# Designing a minibinder against a CheW-like domain-containing protein

The target is a CheW-like domain-containing protein: MRSREAGVPFDWGRSAGDGGPGSTRSMALFTVACVDYAIDAARVRHLFPAGREAGRSIAFDGATFPVIDLRSIFRLPAGPRTGRVLLMDDGAGRTAALVVDAVGTPARLDQRALTALPPVFRGQERVHFEGLALLDDRVVVVIAPRGLLARAWPRQVAV

Our starting binder: GLRFEAEVRDGVAEQIWTVPPEVADSEDLTNVEPVGLFFARLLFDEVPPVYTVRRERRGGELRVTFRMPLTEAAAARYR

Structure prediction before any mutation:
Amino acid sequence: MRSREAGVPFDWGRSAGDGGPGSTRSMALFTVACVDYAIDAARVRHLFPAGREAGRSIAFDGATFPVIDLRSIFRLPAGPRTGRVLLMDDGAGRTAALVVDAVGTPARLDQRALTALPPVFRGQERVHFEGLALLDDRVVVVIAPRGLLARAWPRQVAV
Amino acid sequence: GLRFEAEVRDGVAEQIWTVPPEVADSEDLTNVEPVGLFFARLLFDEVPPVYTVRRERRGGELRVTFRMPLTEAAAARYR
């Protein structure tokens, strides 16, 4: 059962910043269903408006990317699928589209300020998330891009 | 810093969020409730039908407590 080991530290590609603060990293912030999330900004490839008819994939700049439906994966309340598309890579060759409700101003995360999930959480959430943080006076859920895409990657049809 | 504690005991799920004094008066603290409900869904695979949220200040910190009585089916998952 992998959930009991979900608290093992994730190191999502944070290297020492060449021109930035030594123990911090830049985070992209976004909202889905009134919950605030953060991902390492180094994993964000593009940000653009969502079309009203976004399906299981999204075309951008001559390539097609699978959509990862956070509302379904996280069992969030239903809502309009409007807002922004955030193209996120996992640092291991996968890039997927997240359709988010809103994008916030980037913020800095001090790694020491990351709060771990309590041990009662034993499921895939320990793989999806690095933890929680206060960023700009808001509680945010910090996503682990590799863990999220490893679980949520759509099955590829051989063509 | 921010502290998040959660447990299931005697058929009740409880979450306690402790927000440090430097941000405890922020208007953005209202976003704790959506985050707490998010984690409740992760614990139960379903939305709890009834819950309470209590906010109290202690020594400058803000403590937000979510309390969610579980159905027998949901409680069984935490043996």
């Amino acid at each position: 059962m992998r959930s009991r080991e979900a608290g093992v530290p994730f190191d999502w590609g944070r290297s020492a910043g060449d021109g930035g603060p030594g123990s911090t990293r830049s985070m992209a912030l976004f909202t889905v269903a009134c919950v605030d999330y953060a991902i390492d900004a180094a994993r964000v490839r593009h940000l653009f408006p969502a079309g009203r008819e976004a399906g299981r994939s999204i075309a951008f700049d001559g390539a097609t990317f699978p959509v990862i439906d956070l509302r379904s994966i996280f069992r969030l309340p239903a809502g309009p699928r409007t807002g922004r598309v955030l193209l996120m890579d996992d640092g291991a060759g996968r890039t997927a589209a997240l359709v988010v409700d809103a994008v916030g101003t980037p913020a800095r995360l001090d790694q020491r300020a990351l709060t771990a999930l309590p041990p009662v959480f034993r499921g895939q959430e320990r793989v999806h998330f690095e933890g929680l943080a206060l960023l700009d006076d808001r509680v945010v859920v910090v996503i682990a891009p590799r863990g999220l895409l490893a679980r949520a990657w759509p099955r590829q049809v051989a063509v | 810093g921010l502290r998040f504690e959660a447990e299931v005991r005697d058929g009740v799920a409880e979450q306690i969020w402790t927000v440090p004094p430097e941000v405890a008066d922020s208007e953005d603290l209202t976003n704790v409730e959506p985050v707490g409900l998010f984690f409740a869904r992760l614990l139960f695979d379903e939305v709890p039908p009834v819950y309470t949220v209590r906010r109290e200040r202690r020594g400058g910190e803000l403590r937000v407590t979510f309390r969610m009585p579980l159905t027998e089916a949901a409680a069984a998952r935490y043996r």

Every structure and binding effect here is computed, and none is measured.

## The loop before the first helix

Does Asp28Trp reduce the binder's affinity for the target? No, predicted affinity seems steady. The aspartate has no lasting partner, whereas tryptophan lies against the target's Leu134 and Val139. The added hydrophobic contact brings no evident reward, so the starting design remains the incumbent, our best so far.

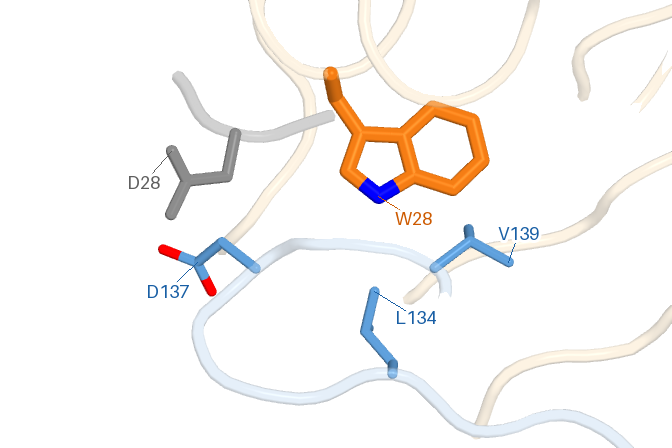
Asp28Trp near target Leu134, Asp137 and Val139 (blue), with the old side chain (gray) overlaid on the pose of the new (orange). Only one of the repeated predictions is pictured each time, with dashes for its possible hydrogen bonds; the text counts only contacts that most of the models share.

## The first helix and the first strand

Does Arg41Lys do anything to binding at all? Not really, it's predicted to be neutral. This helix position keeps its positive charge and trades the target's Pro77 for Arg75. Either long, basic side chain seems to serve, and we keep arginine.

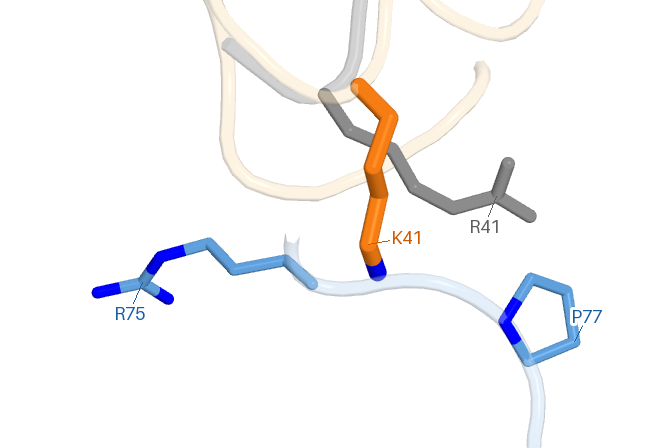
Arg41Lys beside target Arg75 and Pro77.

Can you tell me whether the Leu42Ser variant gains or loses affinity? Neither; computed affinity is about the same. Leucine rests against the target's Phe129, while the smaller serine meets Phe121. The binder's Phe39 now reaches Phe129, which may compensate. The incumbent stays.

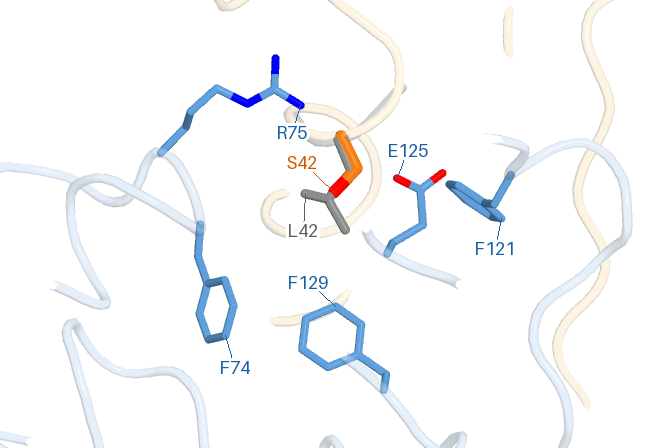
Leu42Ser among target Phe74, Phe121 and Phe129.

Could Phe4Glu cost the binder some of its grip? Yes, the modelled grip loosens greatly. From the first strand, phenylalanine nestles among the target's Pro118, Phe121 and Leu132. Glutamate loses Phe121, and the binder's Leu2, Pro20 and Val23 shed contacts too. Burying a charge on this greasy surface probably costs it water without offering a partner. We keep phenylalanine.

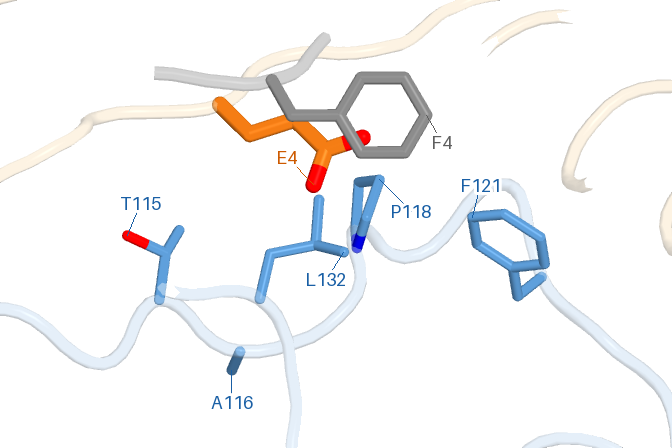
Phe4Glu with target Pro118, Phe121 and Leu132.

Would Phe38Trp/Arg41Ile/Leu43Asn be a gain or a loss for binding? A predicted loss, so we set it aside. The binder's Phe38 sits among the target's Val35, Tyr37, Phe74, Leu76, Phe129 and Val141; in the new design the pose shifts, and tryptophan only grazes Phe121. Position 41 moves from target Pro77 to Phe121 and Glu125, and position 43 from Val120 and Phe121 to Arg75. Perhaps tryptophan is too bulky for the pocket, but we cannot separate these helix edits.

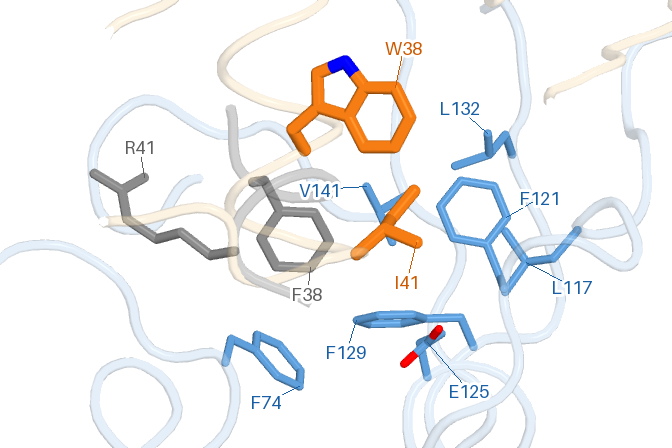
Phe38Trp/Arg41Ile with target Phe74, Phe121, Glu125, Phe129 and Val141.

## The second helix

Does Tyr78His reduce affinity for the target? No, it seems steady in the prediction. Tyrosine only brushes the target's Val120 and Arg122, and histidine brushes Val120 alone. There is apparently little to lose by swapping rings here, and tyrosine stays.

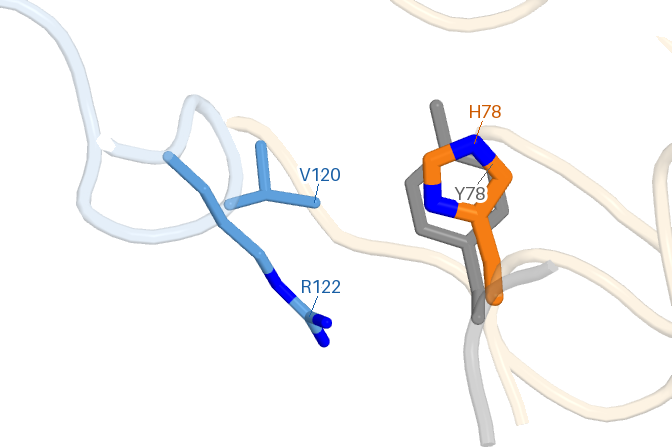
Tyr78His near target Val120 and Arg122.

## The middle of the first helix

Does Phe39Leu do anything to binding? Not really, the computed effect is neutral. Phenylalanine touches the target's Leu117, Phe121, Leu132 and Val141, while leucine retains Phe121 and Leu132. A smaller hydrophobic side chain seems sufficient, though it does not displace the incumbent.

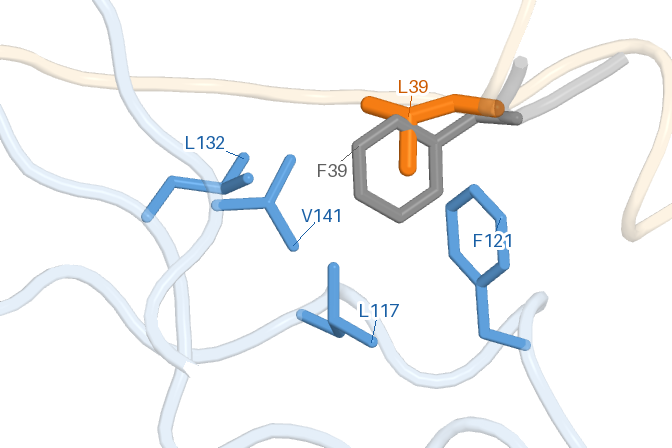
Phe39Leu among target Leu117, Phe121, Leu132 and Val141.

And does the Phe39Lys variant gain or lose affinity? It loses a great deal of predicted affinity. Of those same target partners, lysine keeps only Phe121, and the binder's Leu2 slips away from target Leu134 and Val139. Since leucine is tolerated, the likely trouble is a charge in a nonpolar patch, more than the missing ring. Phenylalanine stays.

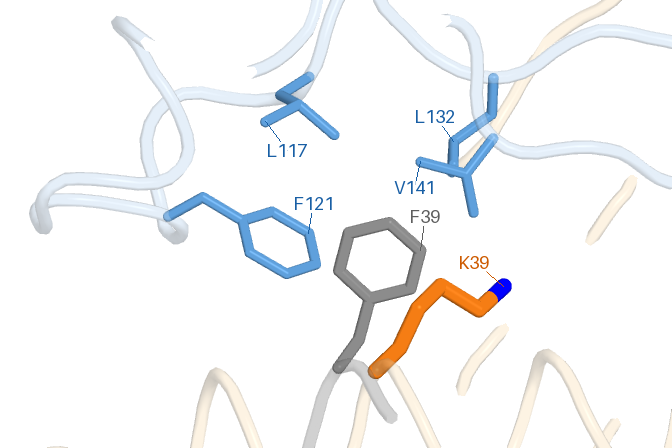
Phe39Lys among target Leu117, Phe121, Leu132 and Val141.

## From the second strand into the first helix

Could Trp17Phe/Val23Ser/Pro34Asn cost the binder some grip? No, the predicted grip tightens, and this design becomes the incumbent. On the strand, phenylalanine keeps tryptophan's contact with target Leu132 but gives up Val139. In the loop, serine only skims target Leu134 and Asp137, where valine sits snugly. In the helix, asparagine touches target Cys34 as proline does and adds a hydrogen bond to its backbone. That bond may help, but no design isolates it.

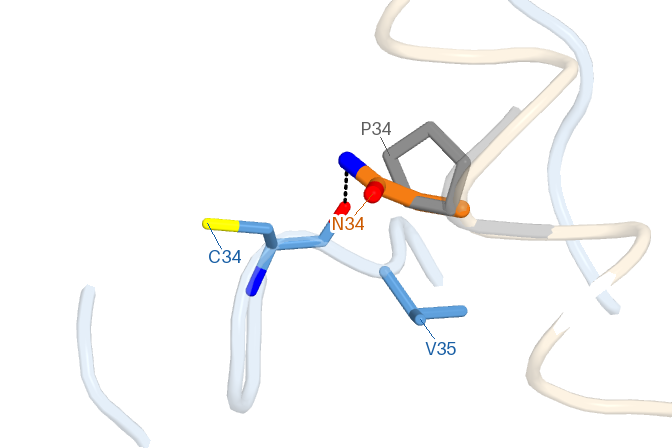
Pro34Asn beside target Cys34 and Val35.

## The end of the first helix and its neighbours

Would Asp45Pro be a gain or a loss for binding? A computed gain, and we carry it forward. In the loop after the helix, aspartate forms a salt bridge with the target's Arg75, while proline simply leans against that residue. An exposed salt bridge is often worth little, and proline's ring may hold the loop in a useful shape.

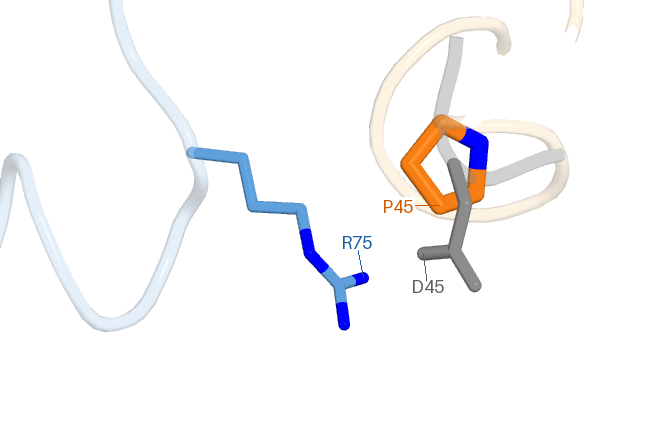
Asp45Pro beside target Arg75.

Does Pro45Gln reduce the binder's affinity? Yes, predicted affinity seems to decrease, so proline stays. Glutamine scarcely reaches the target's Arg75, against which proline rests. Proline now outdoes both aspartate and glutamine, which fits the idea that this loop benefits from stiffness.

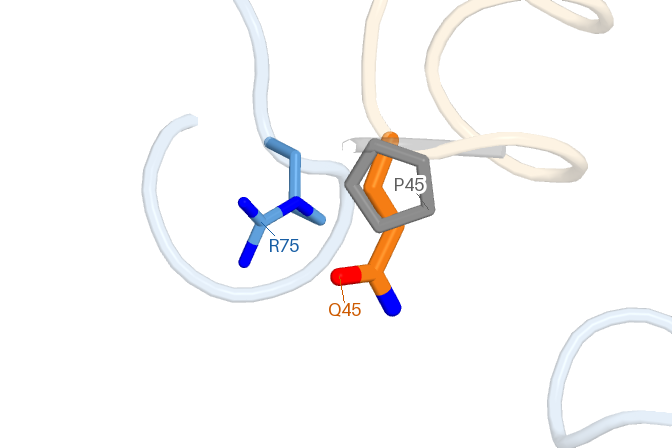
Pro45Gln beside target Arg75.

Does Phe39Tyr/Pro45Tyr/Tyr78Val do anything to binding at all? Yes, it is expected to weaken it, and the incumbent stands. Tyrosine at 39 loses target Phe129 but keeps the other partners, and tyrosine at 45 still meets target Arg75. Position 78 exchanges packing against target Val120 and Arg122 for a hydrogen bond from its backbone to Arg122. A buried hydroxyl or a looser loop could be responsible, but the edits arrive together.

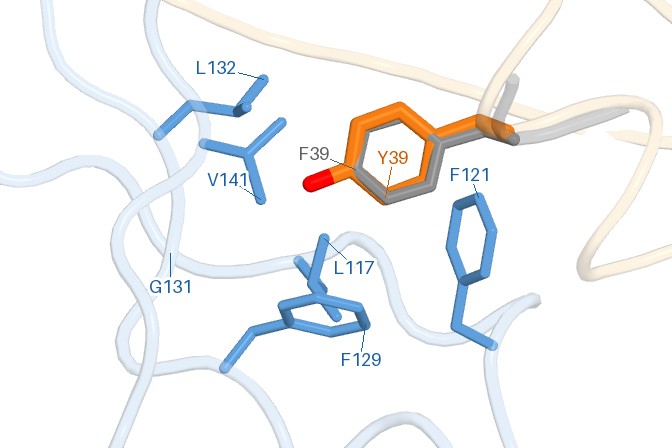
Phe39Tyr among target Leu117, Phe121, Phe129, Leu132 and Val141.

## Around the target's Leu134 and Asp137

Can you tell me whether the Glu27Val variant gains or loses affinity? It gains predicted affinity and becomes the incumbent. Glutamate has no stable partner, and valine only brushes the target's Leu134 and Asp137, so its own contacts explain little. The binder's neighbouring Asp28 gains a hydrogen bond between its backbone and that of target Asp137, suggesting that the loop settles better.

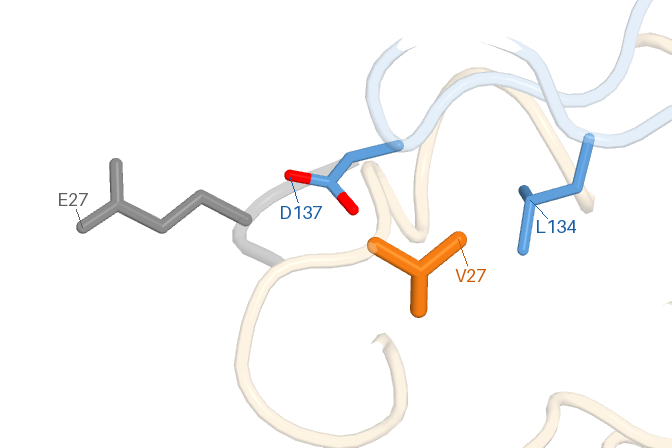
Glu27Val near target Leu134 and Asp137, with the old binder overlaid on the new pose.

Could Ser23Lys cost the binder some of its grip? No, the modelled grip stays as before. In the incumbent, this loop serine hydrogen-bonds to the target's Asp137. Lysine forms a salt bridge there, lies along Leu134 and bonds to the backbone of Asp136. Pinning down so flexible a side chain may cancel the benefit, and we keep serine.

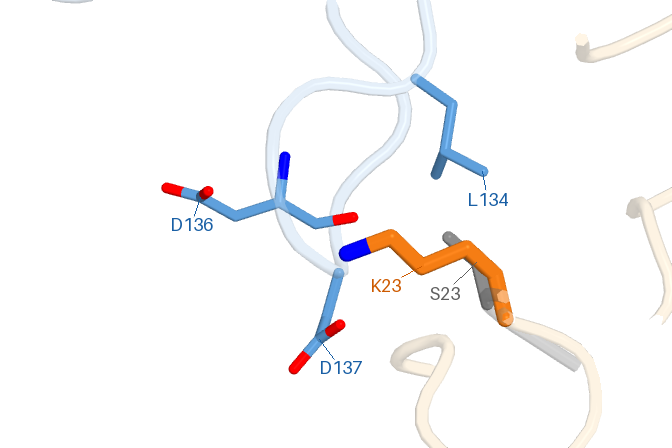
Ser23Lys with target Leu134, Asp136 and Asp137.

Would Val19Tyr be a gain or a loss? Neither one, by prediction, so valine stays. From the second strand, valine hardly reaches the target's Leu134, whereas tyrosine covers Leu134 and Val139. Meanwhile the binder's Asp28 loses its backbone bond to target Asp137 and its packing against Arg138, perhaps an even trade.

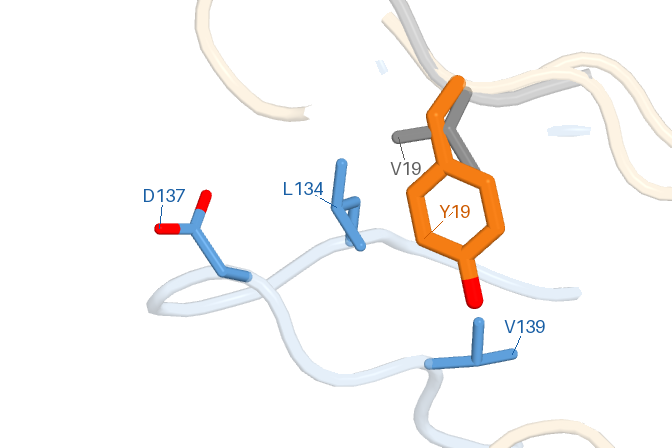
Val19Tyr with target Leu134, Asp137 and Val139.

Does Ser23Asn reduce affinity? No, computed affinity seems steady. Asparagine replaces serine's hydrogen bond to target Asp137 with contact against Leu134. This position appears to accept several polar side chains, and the incumbent holds.

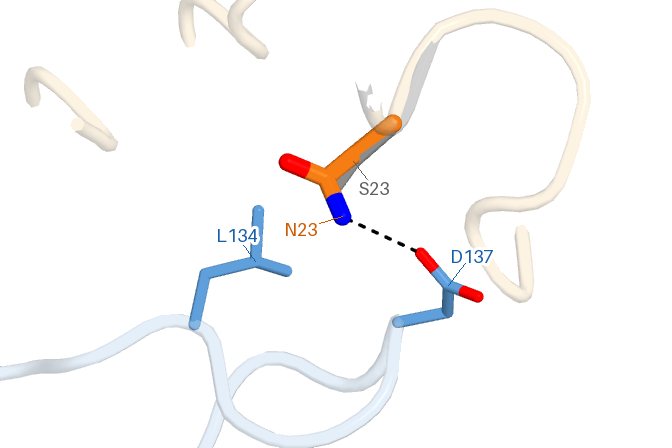
Ser23Asn near target Leu134 and Asp137.

Does Asp28Pro do anything to binding? Not really, it's modelled as neutral. Aspartate has its backbone bond to target Asp137, plus packing and a salt bridge with Arg138, while proline merely grazes both. The contacts do not explain why losing so much costs so little. We keep aspartate.

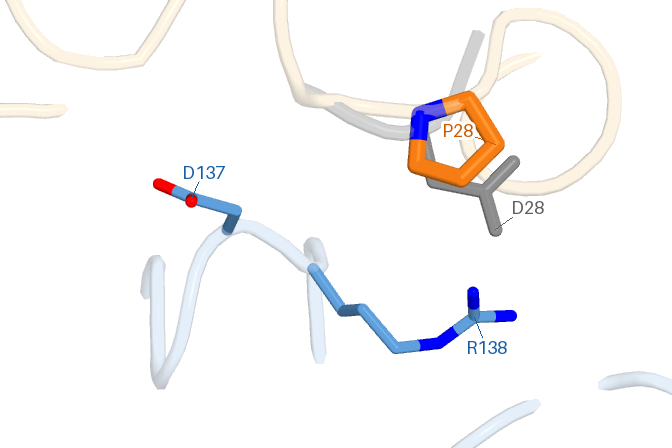
Asp28Pro near target Asp137 and Arg138.

## The last turn of the first helix

Does the Leu42Ile variant gain or lose affinity for the target? Neither; predicted affinity is essentially unchanged. Leucine touches target Phe74 and Phe129, and its backbone bonds to Arg75, whereas isoleucine touches Glu125 and Phe129. With serine also tolerated earlier, exact shape seems to matter little here. Leucine stays.

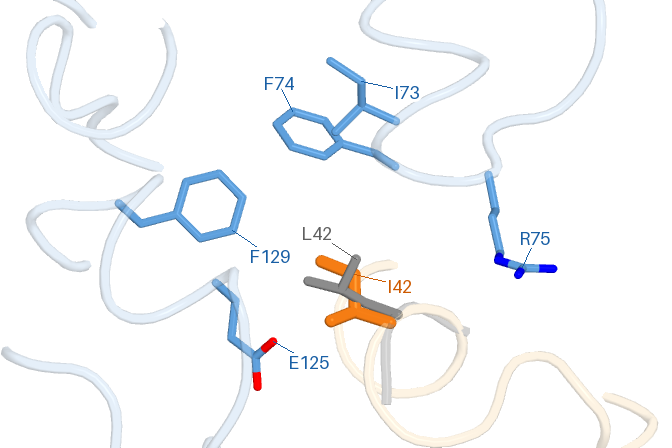
Leu42Ile among target Phe74, Arg75, Glu125 and Phe129.

## The whole interface

The best design carries Trp17Phe/Val23Ser/Glu27Val/Pro34Asn/Asp45Pro. It ranks far above the start in predicted binding, and its interface is modelled with confidence.

Its sequence: GLRFEAEVRDGVAEQIFTVPPESADSVDLTNVENVGLFFARLLFPEVPPVYTVRRERRGGELRVTFRMPLTEAAAARYR

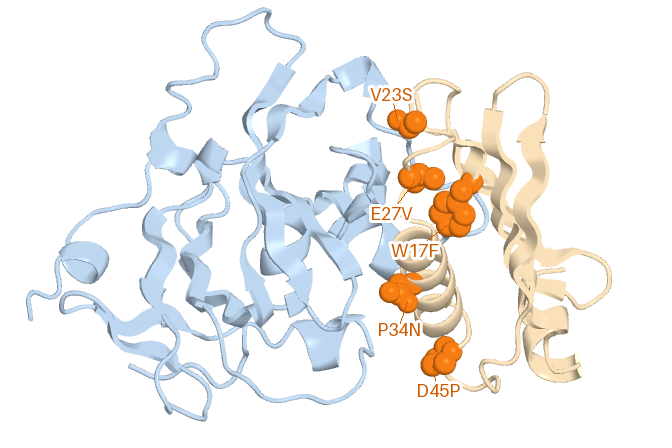
The final complex, with the target pale blue, the binder pale orange and side chains that differ from the start as orange spheres.

So what does this target want? The predictions favor a hydrophobic core, with the binder's Phe4 and Phe39 against target Leu117, Phe121 and Leu132; leucine also serves at 39. They favor keeping the binder's Phe38 in the pocket around target Tyr37, Phe74 and Phe129, though that evidence comes from its contacts and a combined edit.

Around the binder's rim, they favor proline at 45, valine at 27 and, as a group, Phe17, Ser23 and Asn34. Positions 19, 23, 28, 41, 42 and 78 tolerate the single edits tried, and extra contacts there bring no clear predicted gain. The predictions argue against replacing Pro45, against remodelling 38, 41 and 43 together as tried here, and most strongly against burying a charge at 4 or 39.